# Side-chain changes in a minibinder for a gamma carbonic anhydrase family protein

The target was a gamma carbonic anhydrase family protein from Bacillales.

Target sequence: MEVIIIGIYRLNEFEPQIHPSAYIAPGAQIIGNVQINAGATIWFNAVLRGDNEKLTIDEGANVQDGAVVHADPGYPAHIGKNVTIGHNCVIHGCTIEEGAVIGMNATVLNGALVKKQAFIAAGALVSEQKEIEEKMLAAGIPAKPLKPLNADLLKRAKEGADFYRNNGKRFRENGIVQADGKIGQNV

Starting binder sequence: GPSPKSRALQRRLKAELRRLGDEAAAAQARGEDVNSLDLFNAMSLEFERTAAALDHELVDDDYDVVAEIFDAIDEFFEGDPDAIDRFLAS

Predicted structure:
Amino acid sequence: MEVIIIGIYRLNEFEPQIHPSAYIAPGAQIIGNVQINAGATIWFNAVLRGDNEKLTIDEGANVQDGAVVHADPGYPAHIGKNVTIGHNCVIHGCTIEEGAVIGMNATVLNGALVKKQAFIAAGALVSEQKEIEEKMLAAGIPAKPLKPLNADLLKRAKEGADFYRNNGKRFRENGIVQADGKIGQNV
Amino acid sequence: GPSPKSRALQRRLKAELRRLGDEAAAAQARGEDVNSLDLFNAMSLEFERTAAALDHELVDDDYDVVAEIFDAIDEFFEGDPDAIDRFLAS
Repeated sequence: MEVIIIGIYRLNEFEPQIHPSAYIAPGAQIIGNVQINAGATIWFNAVLRGDNEKLTIDEGANVQDGAVVHADPGYPAHIGKNVTIGHNCVIHGCTIEEGAVIGMNATVLNGALVKKQAFIAAGALVSEQKEIEEKMLAAGIPAKPLKPLNADLLKRAKEGADFYRNNGKRFRENGIVQADGKIGQNV
Repeated sequence: GPSPKSRALQRRLKAELRRLGDEAAAAQARGEDVNSLDLFNAMSLEFERTAAALDHELVDDDYDVVAEIFDAIDEFFEGDPDAIDRFLAS
């Protein structure tokens, strides 16, 4: 089955670079200077707008339904390997290191650094330039580190990332895809 | 002690934890796989939602209570079936 889907756009000289093994759900909007690496999954109605700075979605990361990734000049966004970006998150000009989890509806602002395997609880706000230490659970508005993650939560975070990678394969196998490698046409 | 808004917030969080804890215990009794992340997500969203509804600026005591709630959830899923009830009784 061949499906041509509008949602992937070149902006000036910047064409989104999407690894063939990545999964891009219908309704996702990907514009400009965006790099999406192997096994990454971008879910329904997510918006990745690379018009000011480079956005990088690294290997095996998942950007869930309705999440927005954007960046201001001087603040590129980097979503690290096997990171989970929960539903409706706002990821704005920040670095999220390998294996971290950004809980649904959380916001992470310019210059923030969420270190390896940290867990930002659902709905939390990570302020500009804030650093959340490795394997810490942070919550609230503004987010504050509360406690180290225990082994069960670390395991479940890894399982969640693996689940989304495998679920991307399942959705692709059922033909629920955005057109591979094609640059969208304005309509 | 805590302000009236902090007390209201903490009461609502504890009420929600009781509800979710009872549901989790019942589901485990039925042999269902209960995911600790579901409770963490629900409690974190309740924290933010209730603070907003109360027009309340969070203070350290509020964060401390949430940390204790997360500890109780951890202990419950680490095999202590009384952990949530014990926390709520304190």

None of these binders was made or assayed, so all structures and binding effects are predictions.

## Helix 2 and the loop that follows it

The first step changed the binder's asparagine 41 to aspartate, which was expected to leave affinity for the target about the same. Both side chains, on helix 2, rested against Ala122 in a target loop. They are close in size and shape, which may be why the added charge was tolerated. The starting design remained the reference, meaning the best design so far and the one on which the next change was made.

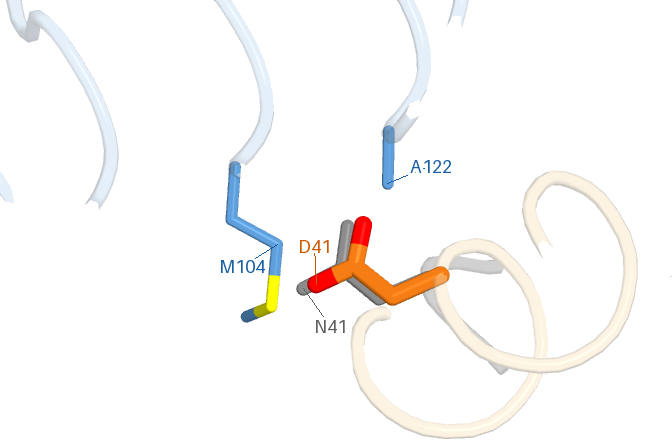
Binder asparagine 41 to aspartate, with the old side chain gray, the new one orange, and target Met104 and Ala122 blue. Dashes in these pictures mark polar contacts in a single prediction; the text follows the consensus of the predictions, so the two can differ.

For leucine 58 to phenylalanine, in a binder loop, the prediction was impaired binding. Leucine had only grazed the target's Gly140 and Ile141, whereas the larger ring settled against both. The contacts did not explain the loss, but they showed that more contact need not make a better design. Leu58 stayed.

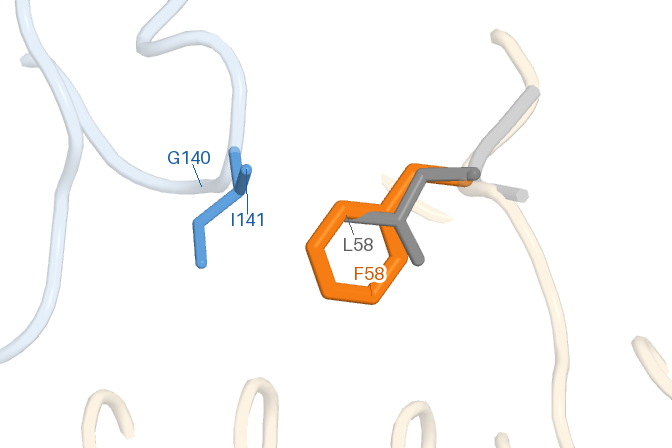
Binder leucine 58 to phenylalanine, beside target Gly140 and Ile141.

With glutamate 48 changed to valine, the binder was predicted to outbind the reference. On helix 2, glutamate had lain against the target's Gly123, Gly140 and Ile141 and hydrogen-bonded to the Gly140 backbone. Valine gave up that bond but kept the same neighbours, suggesting that a compact nonpolar group suited this uncharged patch better than a carboxylate, which is costly to draw out of water.

Elsewhere, the target's Arg156 gained a salt bridge with binder Asp33 and a backbone hydrogen bond with binder Val34, while binder Tyr63 bonded to the backbone of target Ile141. The Val48 design became the reference.

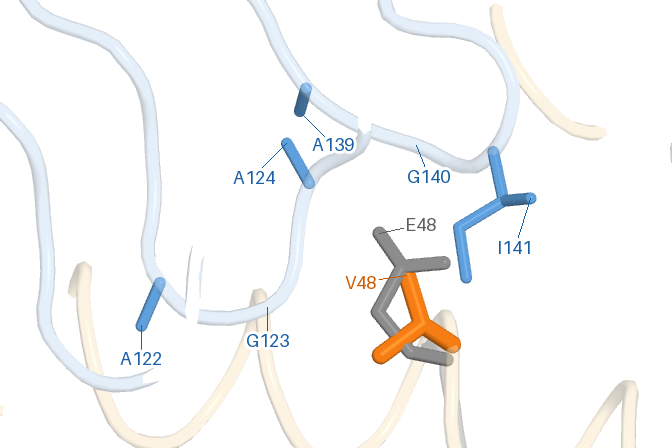
Binder glutamate 48 to valine, among target residues including Gly123, Gly140 and Ile141.

Changing phenylalanine 47 to glutamate was expected to make binding weaker. The ring, also on helix 2, had covered the target's Gly140, which glutamate scarcely reached. The binder's Val48 lost its own contact with that glycine, and its Val34 lost the bond to target Arg156. Glycine leaves the backbone exposed, and a flat ring probably covered it better than a flexible, charged chain could. Phe47 was retained.

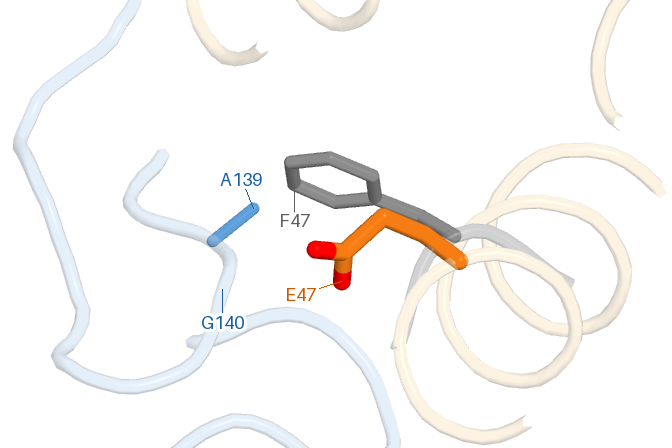
Binder phenylalanine 47 to glutamate, near target Ala139 and Gly140.

After leucine 45 was changed to phenylalanine, the complex was predicted to form about as readily. Leucine had touched the target's Met104 and Ala122 from helix 2, and the ring extended that reach to Asn105 and Gly123. However, binder Asp33 and Val34 both lost their bonds to target Arg156. The gains and losses may have cancelled, and the reference stood.

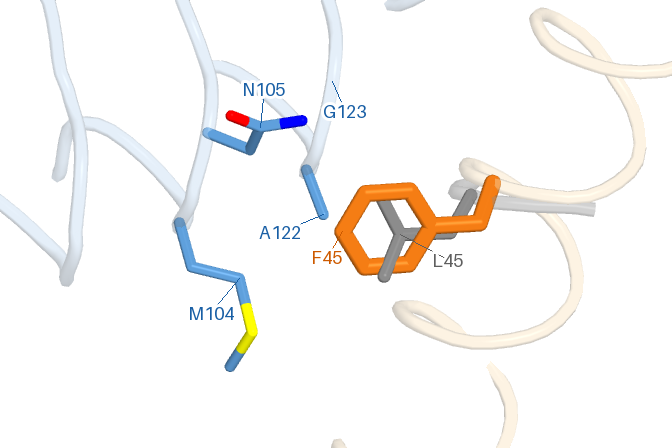
Binder leucine 45 to phenylalanine, with target Met104, Asn105, Ala122 and Gly123.

## The entrance to helix 2

Changing valine 34 to asparagine, in the binder loop before helix 2, was expected to leave affinity intact. Valine's backbone hydrogen bond to target Arg156 disappeared, and asparagine found no lasting partner. Binder Asp33 also lost its bridge to that arginine, and binder Ser36 its hydrogen bond to target Asp152. These links apparently contributed little, and the change was not kept.

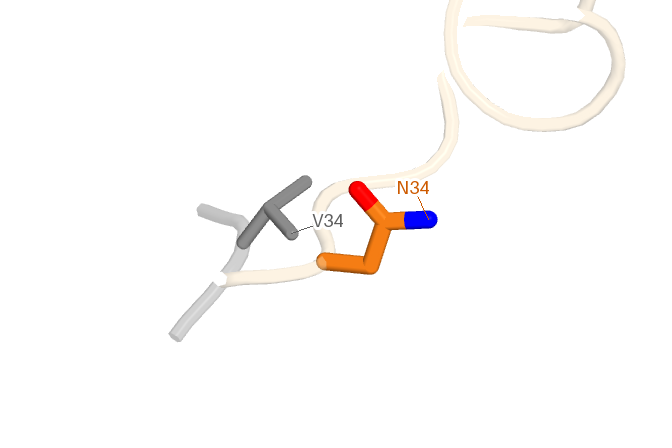
Binder valine 34 to asparagine, with no target residue near enough to draw.

For valine 34 to glycine, modelling indicated essentially unaltered binding. Glycine made no stable contact with the target, and the same polar links were lost as with asparagine. Since even removing the side chain was tolerated, it seemed to bear little of the load. The reference kept Val34.

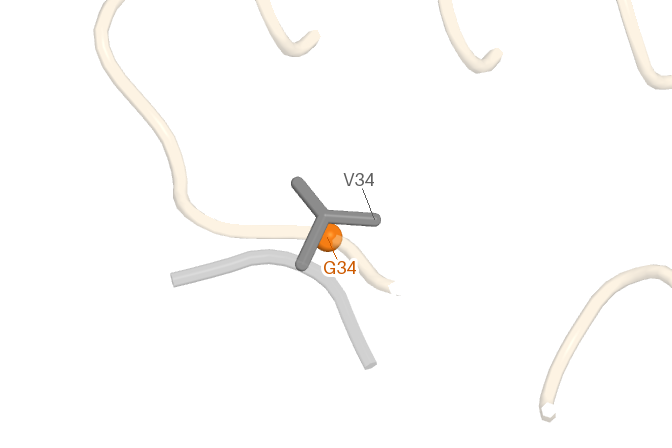
Binder valine 34 to glycine, with no target residue in drawing range.

With serine 36 changed to proline, the binder was expected to bind more tightly than the reference. Serine, near the start of helix 2, had hydrogen-bonded to target Asp152, while proline nestled against Leu153 and Arg156 of a target helix. Proline often fits a helix's first turn, so it may have steadied the backbone while supplying a nonpolar surface.

The binder's Leu37 also reached target Ala157, and its Asn41 gained contact with target Phe119 and a hydrogen bond to the Ala122 backbone. In exchange, binder Val34, Ser44 and Asp74 lost contacts with target Arg156, Ala122 and Asn150, respectively. Pro36 joined Val48 in the new reference.

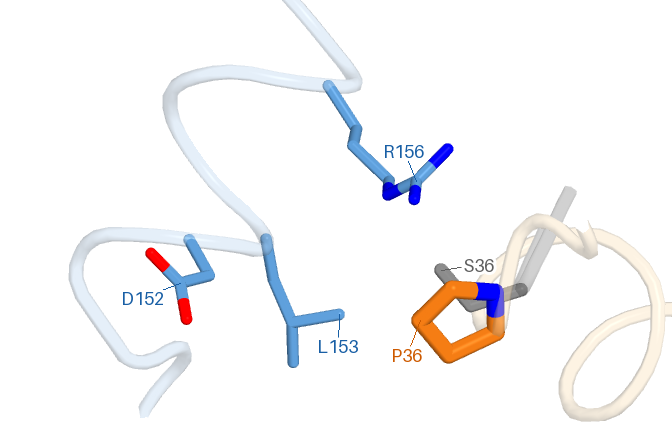
Binder serine 36 to proline, facing target Asp152, Leu153 and Arg156.

## The face formed by helices 2 and 3, and its rim

Changing asparagine 41 to isoleucine was expected to make binding far weaker. Isoleucine still touched the target's Ala122 but could not hydrogen-bond to its backbone, and it traded target Phe119 for Met104. Binder Ser44 regained contact with target Ala122, evidently too little to compensate. A backbone group covered without a polar partner was one plausible cost. Asn41 stayed.

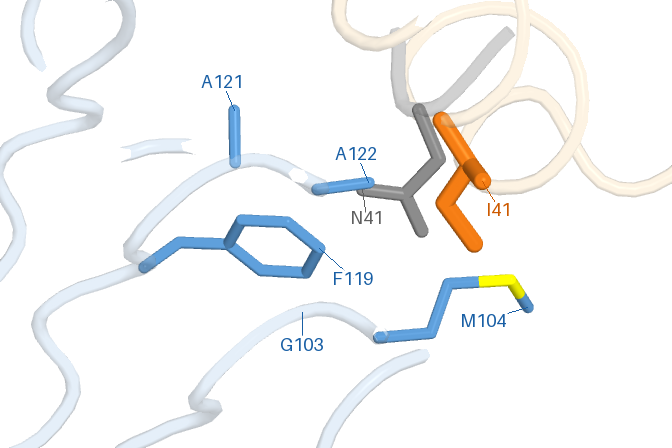
Binder asparagine 41 to isoleucine, near target residues including Met104, Phe119 and Ala122.

After tyrosine 63 was changed to phenylalanine on helix 3, the complex was predicted to form as readily as before. Removing the hydroxyl ended the hydrogen bonds to the backbone of target Ile141 and Pro142. The ring still lay against the target's strand residues Lys144 and Leu146 and now met Gly140 too, which suggested that it mattered more than the hydroxyl. The reference was unchanged.

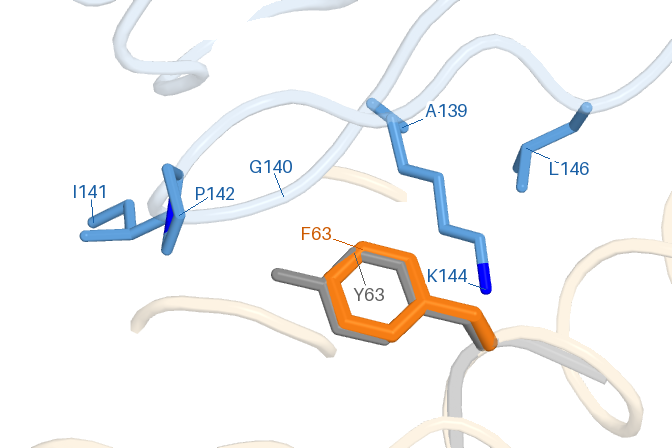
Binder tyrosine 63 to phenylalanine, with target residues including Ile141, Pro142, Lys144 and Leu146.

Changing valine 48 to methionine in the binder was expected to lower affinity. Both residues touched the target's Gly123, Gly140 and Ile141, so the contacts alone gave no reason. Because methionine and the original glutamate are both long and flexible, the site may have preferred a short, branched side chain. Val48 was kept.

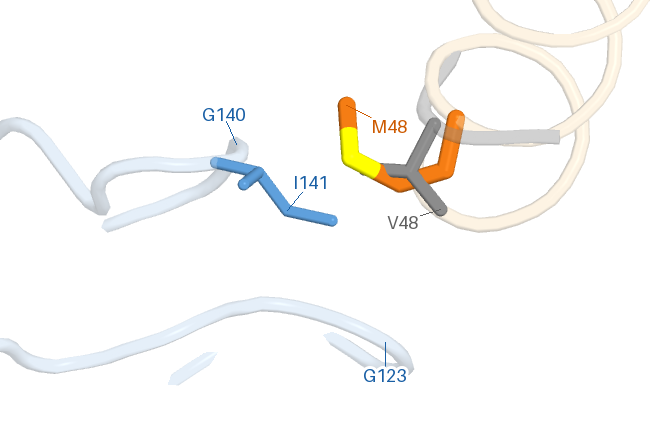
Binder valine 48 to methionine, beside target Gly123, Gly140 and Ile141.

For valine 34 to glutamine, the computed result was little difference in binding. In this reference the loop's valine only brushed target Arg156, and glutamine restored a backbone hydrogen bond to it. Regaining that bond seemed to matter as little as losing it had, and the change was set aside.

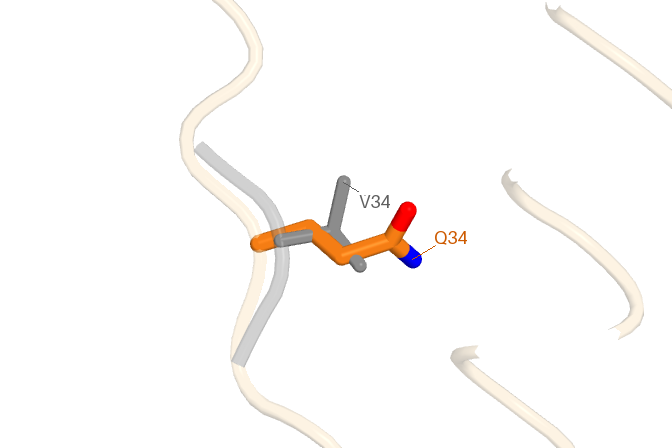
Binder valine 34 to glutamine, with no target residue close enough to show.

With aspartate 74 changed to lysine, the binder was predicted to fall far short of the reference. Aspartate, on helix 3, had formed a salt bridge with the target's Lys147. The variant could not be placed reliably on the target, so its contacts were unknown. Repulsion between the two lysines was a reasonable guess at the cause. Asp74 remained.

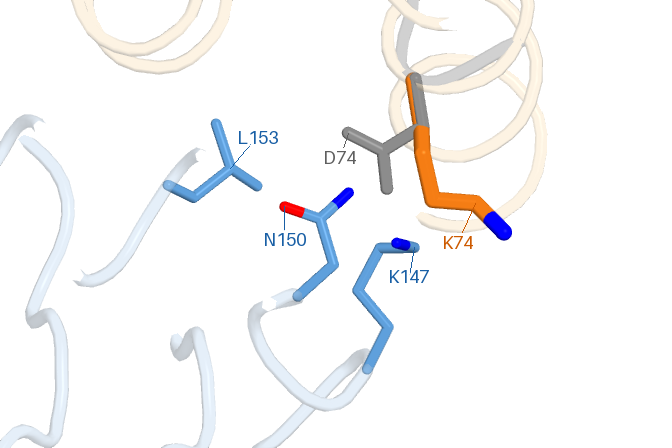
Binder aspartate 74 to lysine, overlaid on the reference pose near target Lys147, Asn150 and Leu153.

Changing asparagine 41 to leucine was expected to weaken binding greatly. Leucine touched only the target's Met104, abandoning Phe119, Ala122 and the backbone hydrogen bond. Binder Ser44 again met target Ala122, while binder Leu37 lost target Ala157. Together with isoleucine's result and the earlier tolerance of aspartate, this pointed to a need for a small polar group here. The reference kept Asn41.

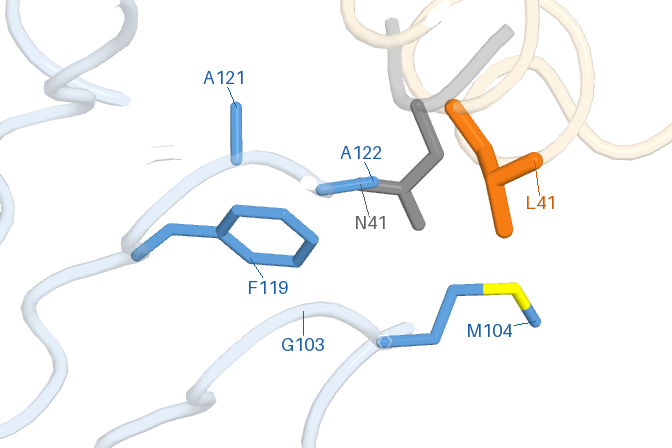
Binder asparagine 41 to leucine, among target residues including Met104, Phe119 and Ala122.

After tyrosine 63 was changed to aspartate, the complex was predicted to form far less readily. The short side chain still reached the target's Leu146, but lost Lys144 and the backbone bonds to Ile141 and Pro142. Binder Val48 also parted from target Gly123. Phenylalanine had managed without those bonds, so replacing the ring with a small charged group was the likelier cause. The change was dropped.

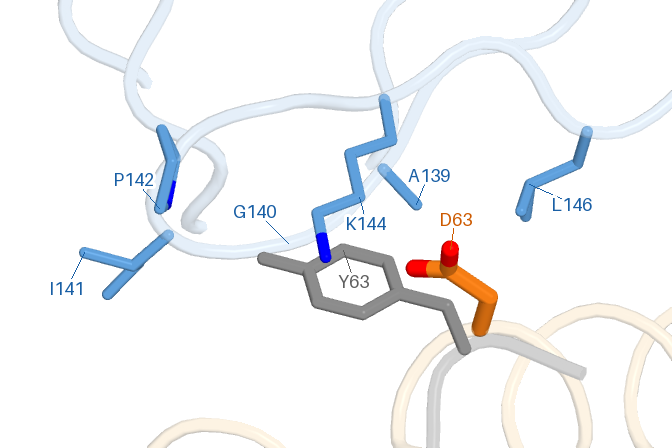
Binder tyrosine 63 to aspartate, near target residues including Pro142, Lys144 and Leu146.

Changing tyrosine 63 to glutamine was expected to lower affinity sharply. Glutamine kept contact with the target's Lys144 but lost Leu146 and the backbone bonds, and binder Val66 also lost touch with that leucine. Since a neutral replacement fared badly too, charge alone was unlikely to explain the aspartate result. The target strand appeared to need a broad aromatic surface, and Tyr63 stayed.

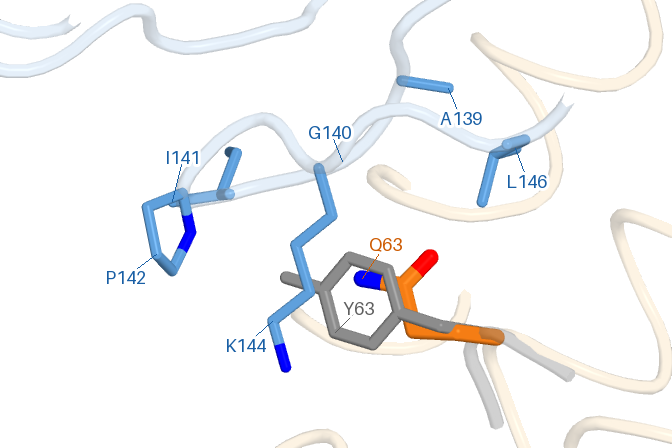
Binder tyrosine 63 to glutamine, beside target residues including Ile141, Lys144 and Leu146.

For aspartate 74 to tryptophan, the prediction was roughly unaltered binding. The salt bridge to target Lys147 vanished, as did the hydrogen bond from binder Glu78 to target Asn150. The large ring instead spread over the target's Asn150, Asp152 and Leu153, perhaps repaying those losses. The bridge thus looked replaceable, which supported positive charge as the trouble with lysine. The reference still carried Asp74.

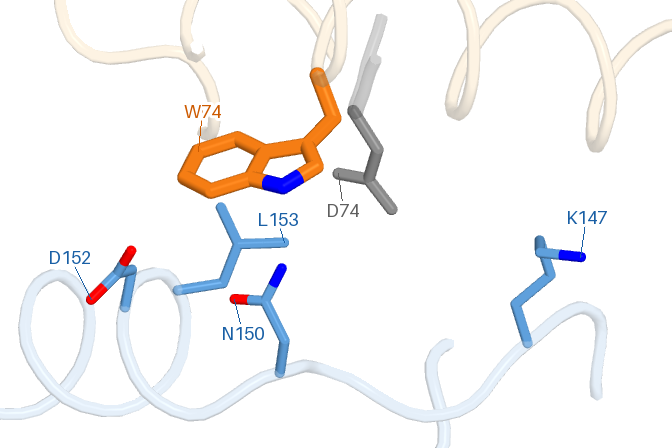
Binder aspartate 74 to tryptophan, with target Lys147, Asn150, Asp152 and Leu153.

With phenylalanine 40 changed to isoleucine, the binder was predicted to outbind the reference. Both side chains reached from helix 2 to the target's Leu137 and Leu153, so no new partner accounted for the gain. The smaller, branched isoleucine may simply have fitted those leucines more comfortably. Ile40 was carried forward.

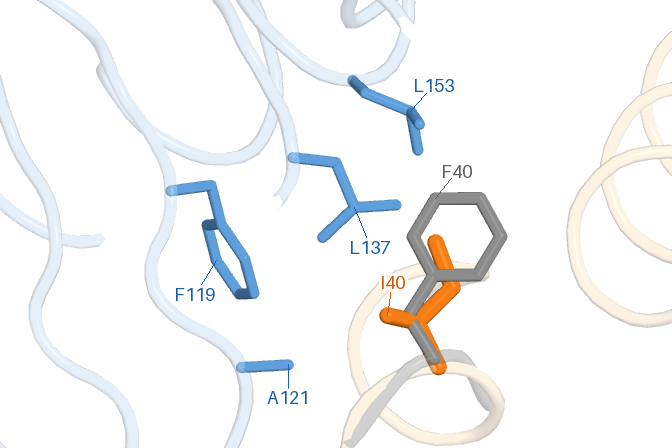
Binder phenylalanine 40 to isoleucine, facing target Phe119, Ala121, Leu137 and Leu153.

## The whole interface

The best design combined glutamate 48 to valine, serine 36 to proline and phenylalanine 40 to isoleucine. It was predicted to bind far better than the starting design, and its interface was modelled with confidence.

Final binder sequence: GPSPKSRALQRRLKAELRRLGDEAAAAQARGEDVNPLDLINAMSLEFVRTAAALDHELVDDDYDVVAEIFDAIDEFFEGDPDAIDRFLAS

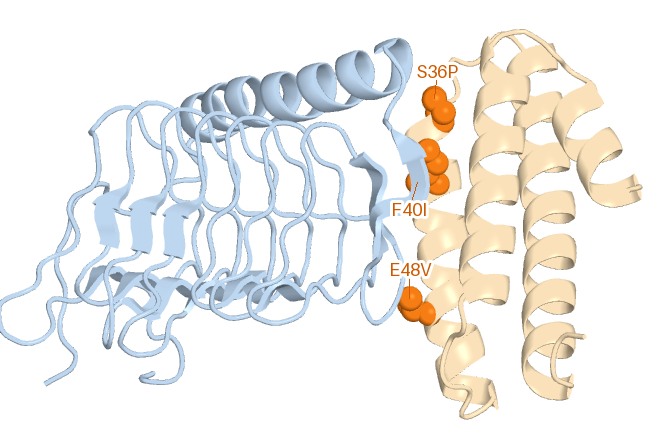
The final complex, with the target pale blue, the binder pale orange, and the side chains that differ from the start as orange spheres.

Along the binder's helix 2, the predictions favored compact nonpolar residues: proline at 36 against target Leu153 and Arg156, isoleucine at 40 against target Leu137 and Leu153, and valine at 48 against target Gly123, Gly140 and Ile141. Among these, position 41 called for a small polar residue, with asparagine bonding to the target's Ala122 backbone. Aromatic rings were favored at binder position 47, over target Gly140, and at 63, where tyrosine or phenylalanine covered target Lys144 and Leu146.

Other binder positions allowed more freedom. Position 74 accepted aspartate or tryptophan, 45 accepted leucine or phenylalanine, and 34 tolerated every residue tried. The predictions weighed most heavily against isoleucine or leucine at 41, a polar chain in place of the ring at 63, and a positive charge at 74. Less severely, they disfavored glutamate at 47, long side chains at 48 and phenylalanine at 58.